The target is ribosome-binding factor A from Desulfobulbaceae bacterium A2.

Target sequence: MAQDLHIDFNLPGLERPASARPKRVAEAVRRELAMLLLRRVQDPRLQHLGISRVEMSSDLRCARIFYALPPEADARAVRRGLERAKGFFRRQVAERLGLRYAPELIFQQDSSLEESARMAQLLSEISEELGRKEQE

Starting minibinder sequence: SKELELLYELYILFFERMSIQYDVEKNKDKLTKEELKEYYKELKEIYKELKEILEESKHKRIREETKRQMKKVKKLMKEVKELYKKVSQ

A model of the two together, with the target as the first chain:
Amino acid sequence: MAQDLHIDFNLPGLERPASARPKRVAEAVRRELAMLLLRRVQDPRLQHLGISRVEMSSDLRCARIFYALPPEADARAVRRGLERAKGFFRRQVAERLGLRYAPELIFQQDSSLEESARMAQLLSEISEELGRKEQE
Amino acid sequence: SKELELLYELYILFFERMSIQYDVEKNKDKLTKEELKEYYKELKEIYKELKEILEESKHKRIREETKRQMKKVKKLMKEVKELYKKVSQ
């Protein structure tokens, strides 16, 4: 069980160290988006991208979302899929994290991290393998 | 589908480690003792969860990648611990 790993952001008014809170919110956003992409999003263009990091503005109104793709992925199709799903992501993030305002999400491809691209490719290959076996 | 759920967990834990690693690399001179201590605690939890994946998965590639990620987490834990010692204040 992973019950000991979460940070409880359901108590956002507990304190206000501005420099620490954007970092904690950014990590919570990253986790939520990663979970949504893996478990709730049905768009096949978005099935195997990974969220490598999130940068939050100090007022928590904007989140820059860095994502990684497998090498063979269609980056333009992914960007279109992300923009189409942006409203859904904004609502889920604000609701789950108890934010007063849904942050604006800016998606940016993180092509500088080979390790992230390799992991995204591994996820894609194994997920396809496991899905194919269940259908047979 | 149990193997698929373990794969998803592995994927999430990989990016949790990467997020910490990125912050450590970018802000090494700016991290406080308290932040380093918290990162070390988070990495210990990631390692524990990876170990549970390794114990539960029977899929060869998932097991191999989990072992690789466990090594990367241990390496980062050592780095964070060394930085903690250097930030004596």

All structures and binding effects described here are computed predictions, not measurements.

What happens when the binder takes the swaps E3→D/F14→W/E45→R/I62→D?

The variant scores far below the starting design, which remains the template for further swaps. In the template, binder E3 rests against target L130, F14 against target E115, S116 and M119, and I62 against target I126; E45 has no stable partner. Putting a charge beside I126 may be costly, but the variant cannot be placed reliably, and no single swap can be blamed.

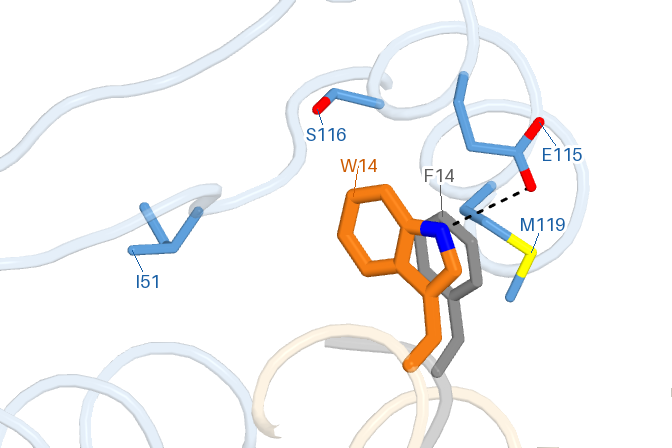
Binder F14→W, with the old side chain gray, the new one orange, and target I51, E115, S116 and M119 blue. Here and below, any dashes link polar atoms that lie close in one sampled model; only those that persist from model to model count as bonds in the text.

How does I12→P/E16→K/I62→T/E65→A fare?

It is less likely to bind, by the model. Its position is uncertain, but the swaps remove side chains that pair with target R31 and R118 and cover target M35, L38 and I126. Proline may also distort the binder's first helix.

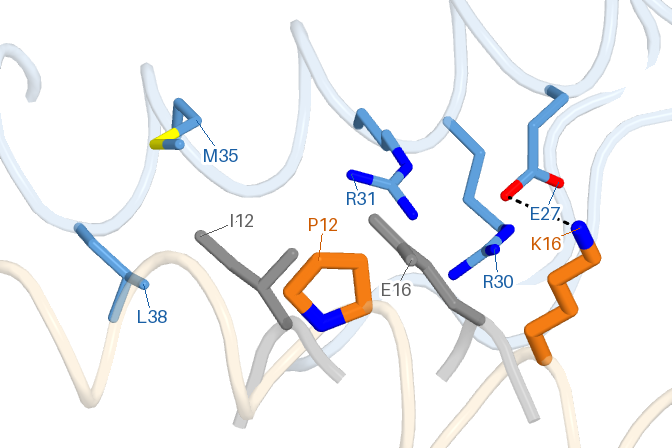
Binder E16→K and I12→P near target E27, R30, R31, M35 and L38.

What about D23→E/E45→Y?

This pair scores about level with the template and is not kept. Binder position 23 loses its salt bridge to target K23, while position 45 has no lasting contact either way. That bridge seems to contribute little.

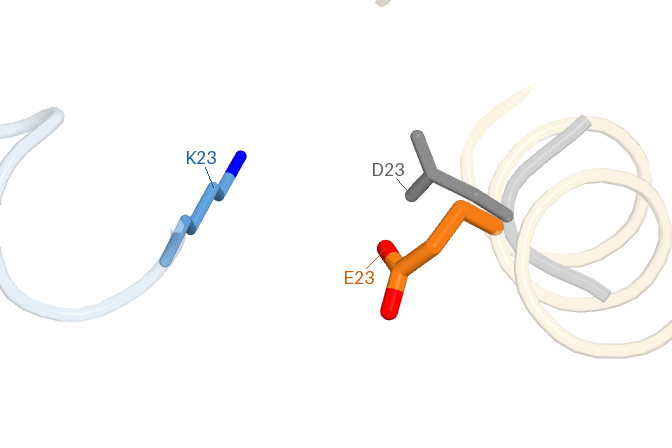
Binder D23→E beside target K23.

What does L4→A/L7→F/E16→Y/H59→Q do?

It is expected to hurt. The binder's two leucines originally lie along the target helix bearing L123, I126, S127 and L130, while E16 pairs with target R31 and H59 hydrogen-bonds to target E129. Resizing both leucines may spoil that fit, though there is no dependable structure to show it.

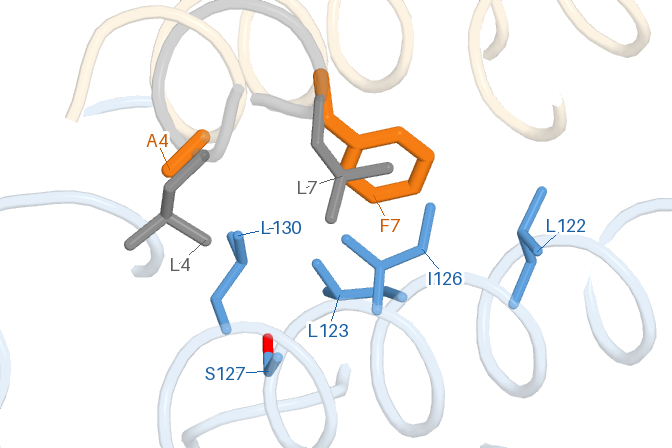
Binder L7→F and L4→A along target L122, L123, I126, S127 and L130.

And E49→P, in the binder's second helix?

The predicted effect is neutral, so the template stays. Neither residue holds a contact with the target. Proline often disrupts helices, yet it appears tolerated here, even as binder Y11 loses touch with target L49.

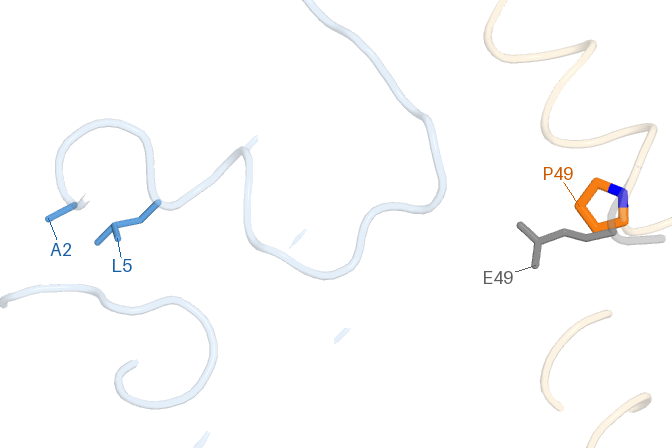
Binder E49→P with target A2 and L5.

How does F15→N, in the first helix, compare?

It is about as likely to bind, by the model, and is set aside. Phenylalanine lies against target G50, I51, S52 and S116; asparagine meets target R30 and S52 and hydrogen-bonds to the I51 backbone. Binder Y11 loses some contacts, so gains and losses may cancel.

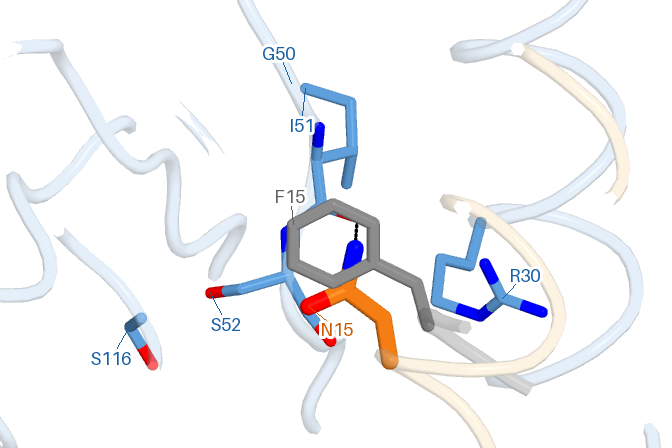
Binder F15→N among target R30, G50, I51, S52 and S116.

What comes of S1→R/E3→L/R17→Y/E65→L?

These swaps are expected to hurt greatly. Binder S1 and E3 originally touch target E134 and L130, while binder R17 and E65 form salt bridges with target E115 and R118. Losing both charge pairs is a plausible cause, but the variant's own contacts are unresolved.

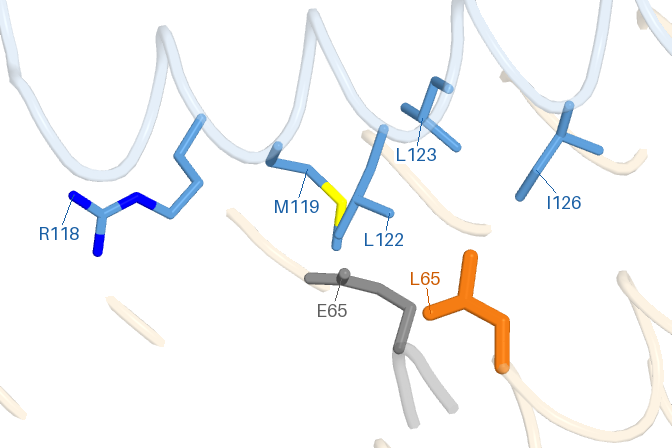
Binder E65→L near target R118, M119, L122, L123 and I126.

What if the swap is F15→G?

The variant scores above the template and replaces it. Glycine gives up the ring's contacts and only grazes target R30. Binder Y11 also loses contacts, and binder E16 now sits near the like-charged target E27. These changes do not explain the gain, though removing the side chain may relieve crowding.

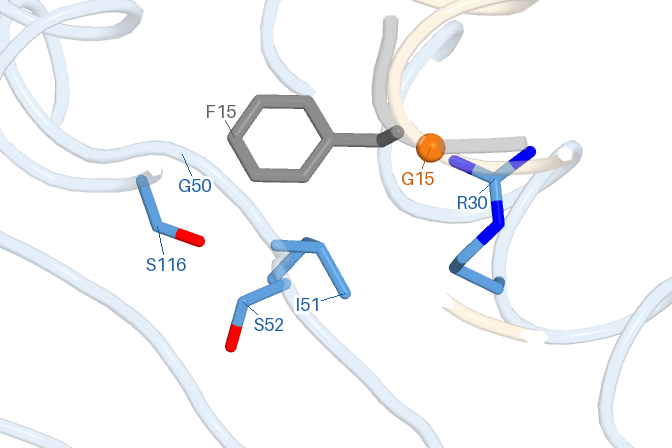
Binder F15→G among target R30, G50, I51, S52 and S116.

Where does G15→W lead?

It scores below the glycine template. Tryptophan reaches target I51, S52, A68 and S116, but binder Y8 stops leaning on target R39. The large ring may shift the helix, so added contact need not mean a better fit.

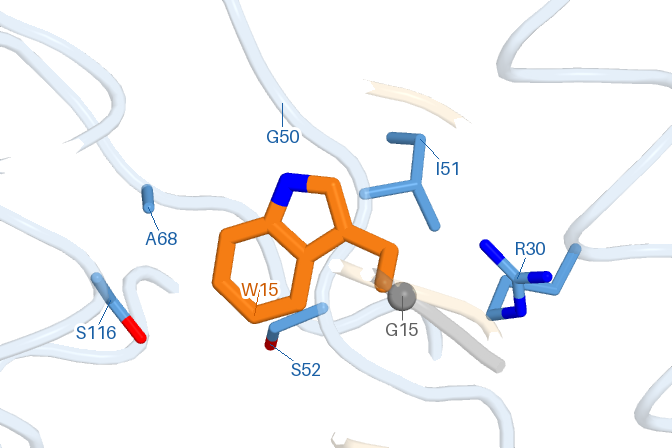
Binder G15→W with target R30, I51, S52, A68 and S116.

What is the effect of E16→T?

It is expected to help, and it joins G15 in the template. Glutamate pairs with target R31 but lies close to the negative target E27. Small, neutral threonine hydrogen-bonds to E27, R30 and R31, probably suiting this patch of mixed charge while removing the repulsion.

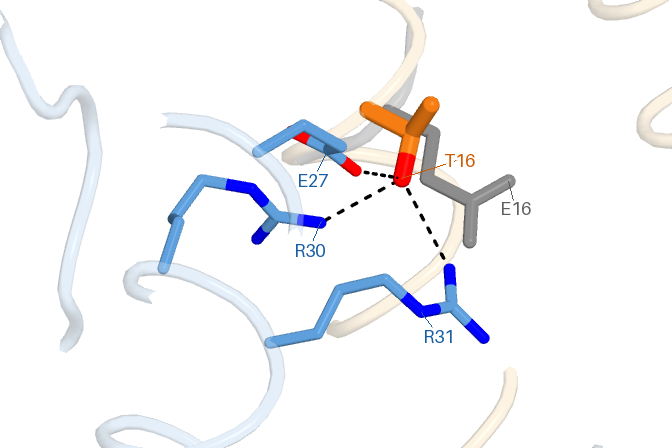
Binder E16→T facing target E27, R30 and R31.

How does L4→D/Y11→W/Y22→D/R61→K turn out?

By the model, it is far less likely to bind, and no reliable arrangement emerges. Aspartates replace binder L4, beside target L130, and binder Y22, against target R53. Tryptophan adds bulk near target M119 and L123, and lysine alters the partner of target E125. Misplaced charge or crowding could each contribute.

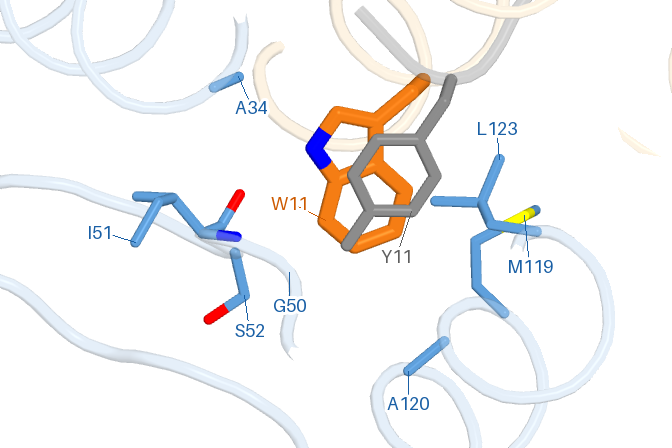
Binder Y11→W near target G50, M119, A120 and L123.

What happens with Y11→V/L13→N/K37→A/K41→I?

This variant is more likely to bind, by the model, and all four swaps carry forward. Binder V11 keeps tyrosine's contacts with target M119 and L123 but not G50, and N13 just brushes target R31. In the binder's second helix, A37 and I41 settle against target F9, where the lysines had no steady partner. That new hydrophobic patch may matter, though no swap is tested alone.

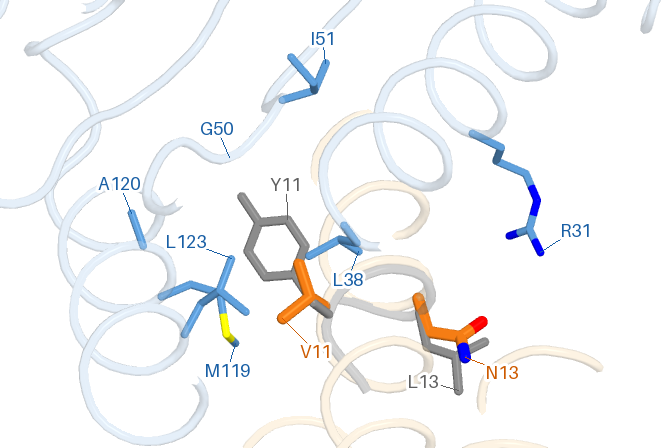
Binder Y11→V and L13→N with target R31, L38, G50, M119 and L123.

What does L4→Q do by itself?

It is expected to hurt. Glutamine still touches target S127 and L130 and even adds a hydrogen bond to S127. Leucine is probably the better partner for nonpolar L130, which also fits the variants containing alanine or aspartate here.

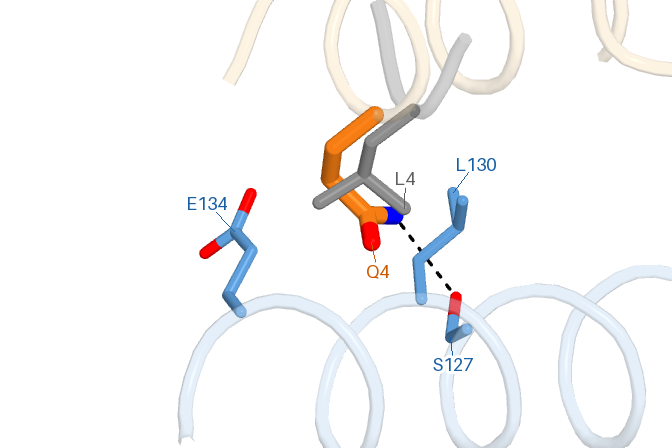
Binder L4→Q beside target S127, L130 and E134.

And K85→Q, in the binder's third helix?

It scores about the same as the template and is not adopted. Neither side chain engages the target consistently, which likely explains the indifference.

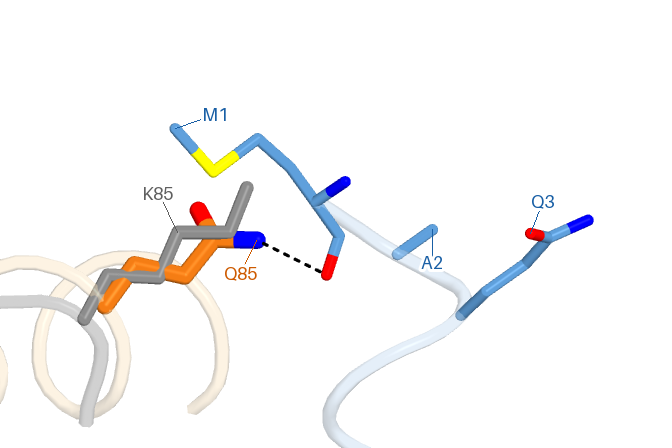
Binder K85→Q with target M1, A2 and Q3.

How does G15→W/A37→K fare?

It scores far below the template. Tryptophan presses against target G50 and I51, while lysine gives up alanine's contact with target F9. Binder I12 loses its hold on target R30 and R31, and binder T16 its hydrogen bond to target E27. The drop exceeds that for G15→W alone, hinting that A37 matters, although the template has changed since.

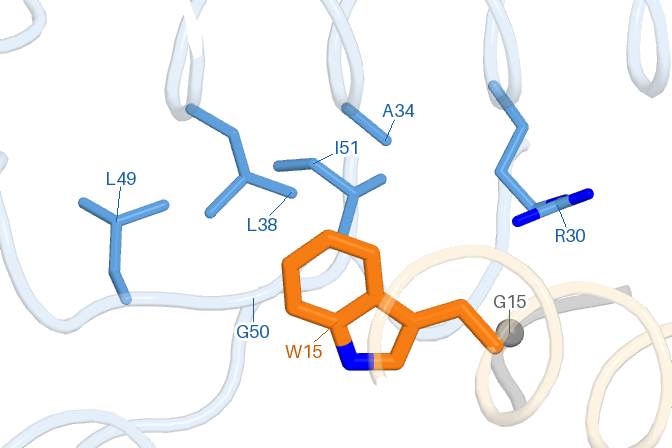
Binder G15→W near target R30, A34, L38, L49, G50 and I51.

What follows from M18→V/E34→D?

The pair scores above the template and is kept. Binder M18 rests on target E115, whereas valine lightly touches target S52, L113, E115 and S116; position 34 has no steady contact either way. Binder Y40 and Y84 now reach target L5, while binder K72 loses its salt bridge to E115. The binder may seat differently, but neither swap can take sole credit.

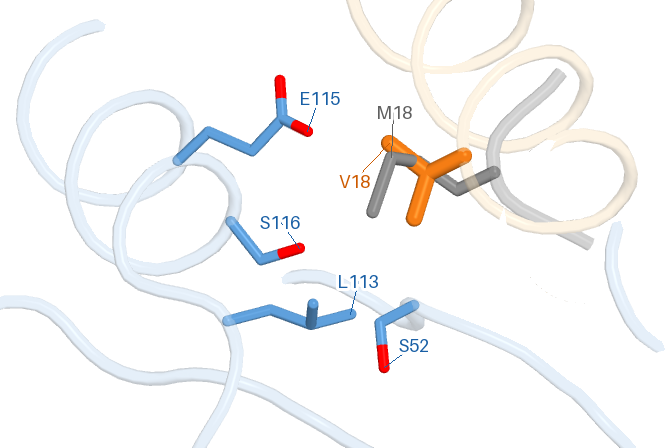
Binder M18→V among target S52, L113, E115 and S116.

Which design is best overall?

The template carrying Y11→V/L13→N/F15→G/E16→T/M18→V/E34→D/K37→A/K41→I scores far above the start, with a confidently predicted interface.

Its sequence: SKELELLYELVINFGTRVSIQYDVEKNKDKLTKDELAEYYIELKEIYKELKEILEESKHKRIREETKRQMKKVKKLMKEVKELYKKVSQ

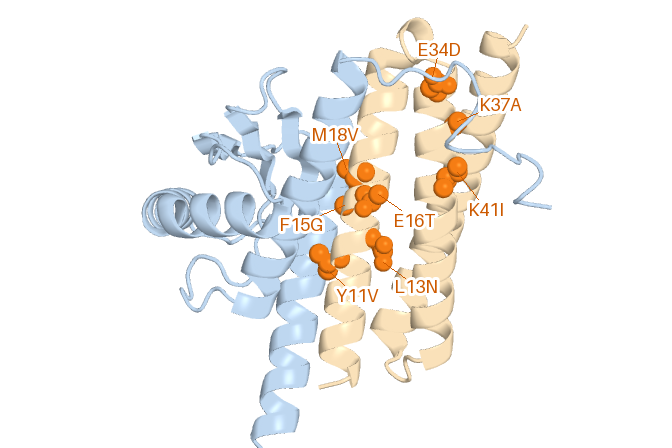
The final complex, with the target pale blue, the binder pale orange, and side chains that differ from the start as orange spheres.

What does this target want from a binder?

The predictions favor a nonpolar face, formed by binder L4, L7, V11, F14 and I62, along the target helix bearing M119, L123, I126 and L130, with binder Y8 and I12 covering target L38. Binder A37, Y40, I41 and Y84 add a second patch against target L5, I7 and F9. Salt bridges from binder E5, R17, R61 and E65 to target R39, E115, E125 and R118 persist, though none is tested alone.

The clearest predicted preferences are leucine at binder position 4, glycine at 15, and a small, neutral hydrogen-bonding residue such as threonine at 16. The predictions disfavor a polar residue at 4 and a bulky ring at 15. Less certainly, since those swaps come only in groups, they also argue against lysine at 37, a polar residue at 62, and removing the charge at 65.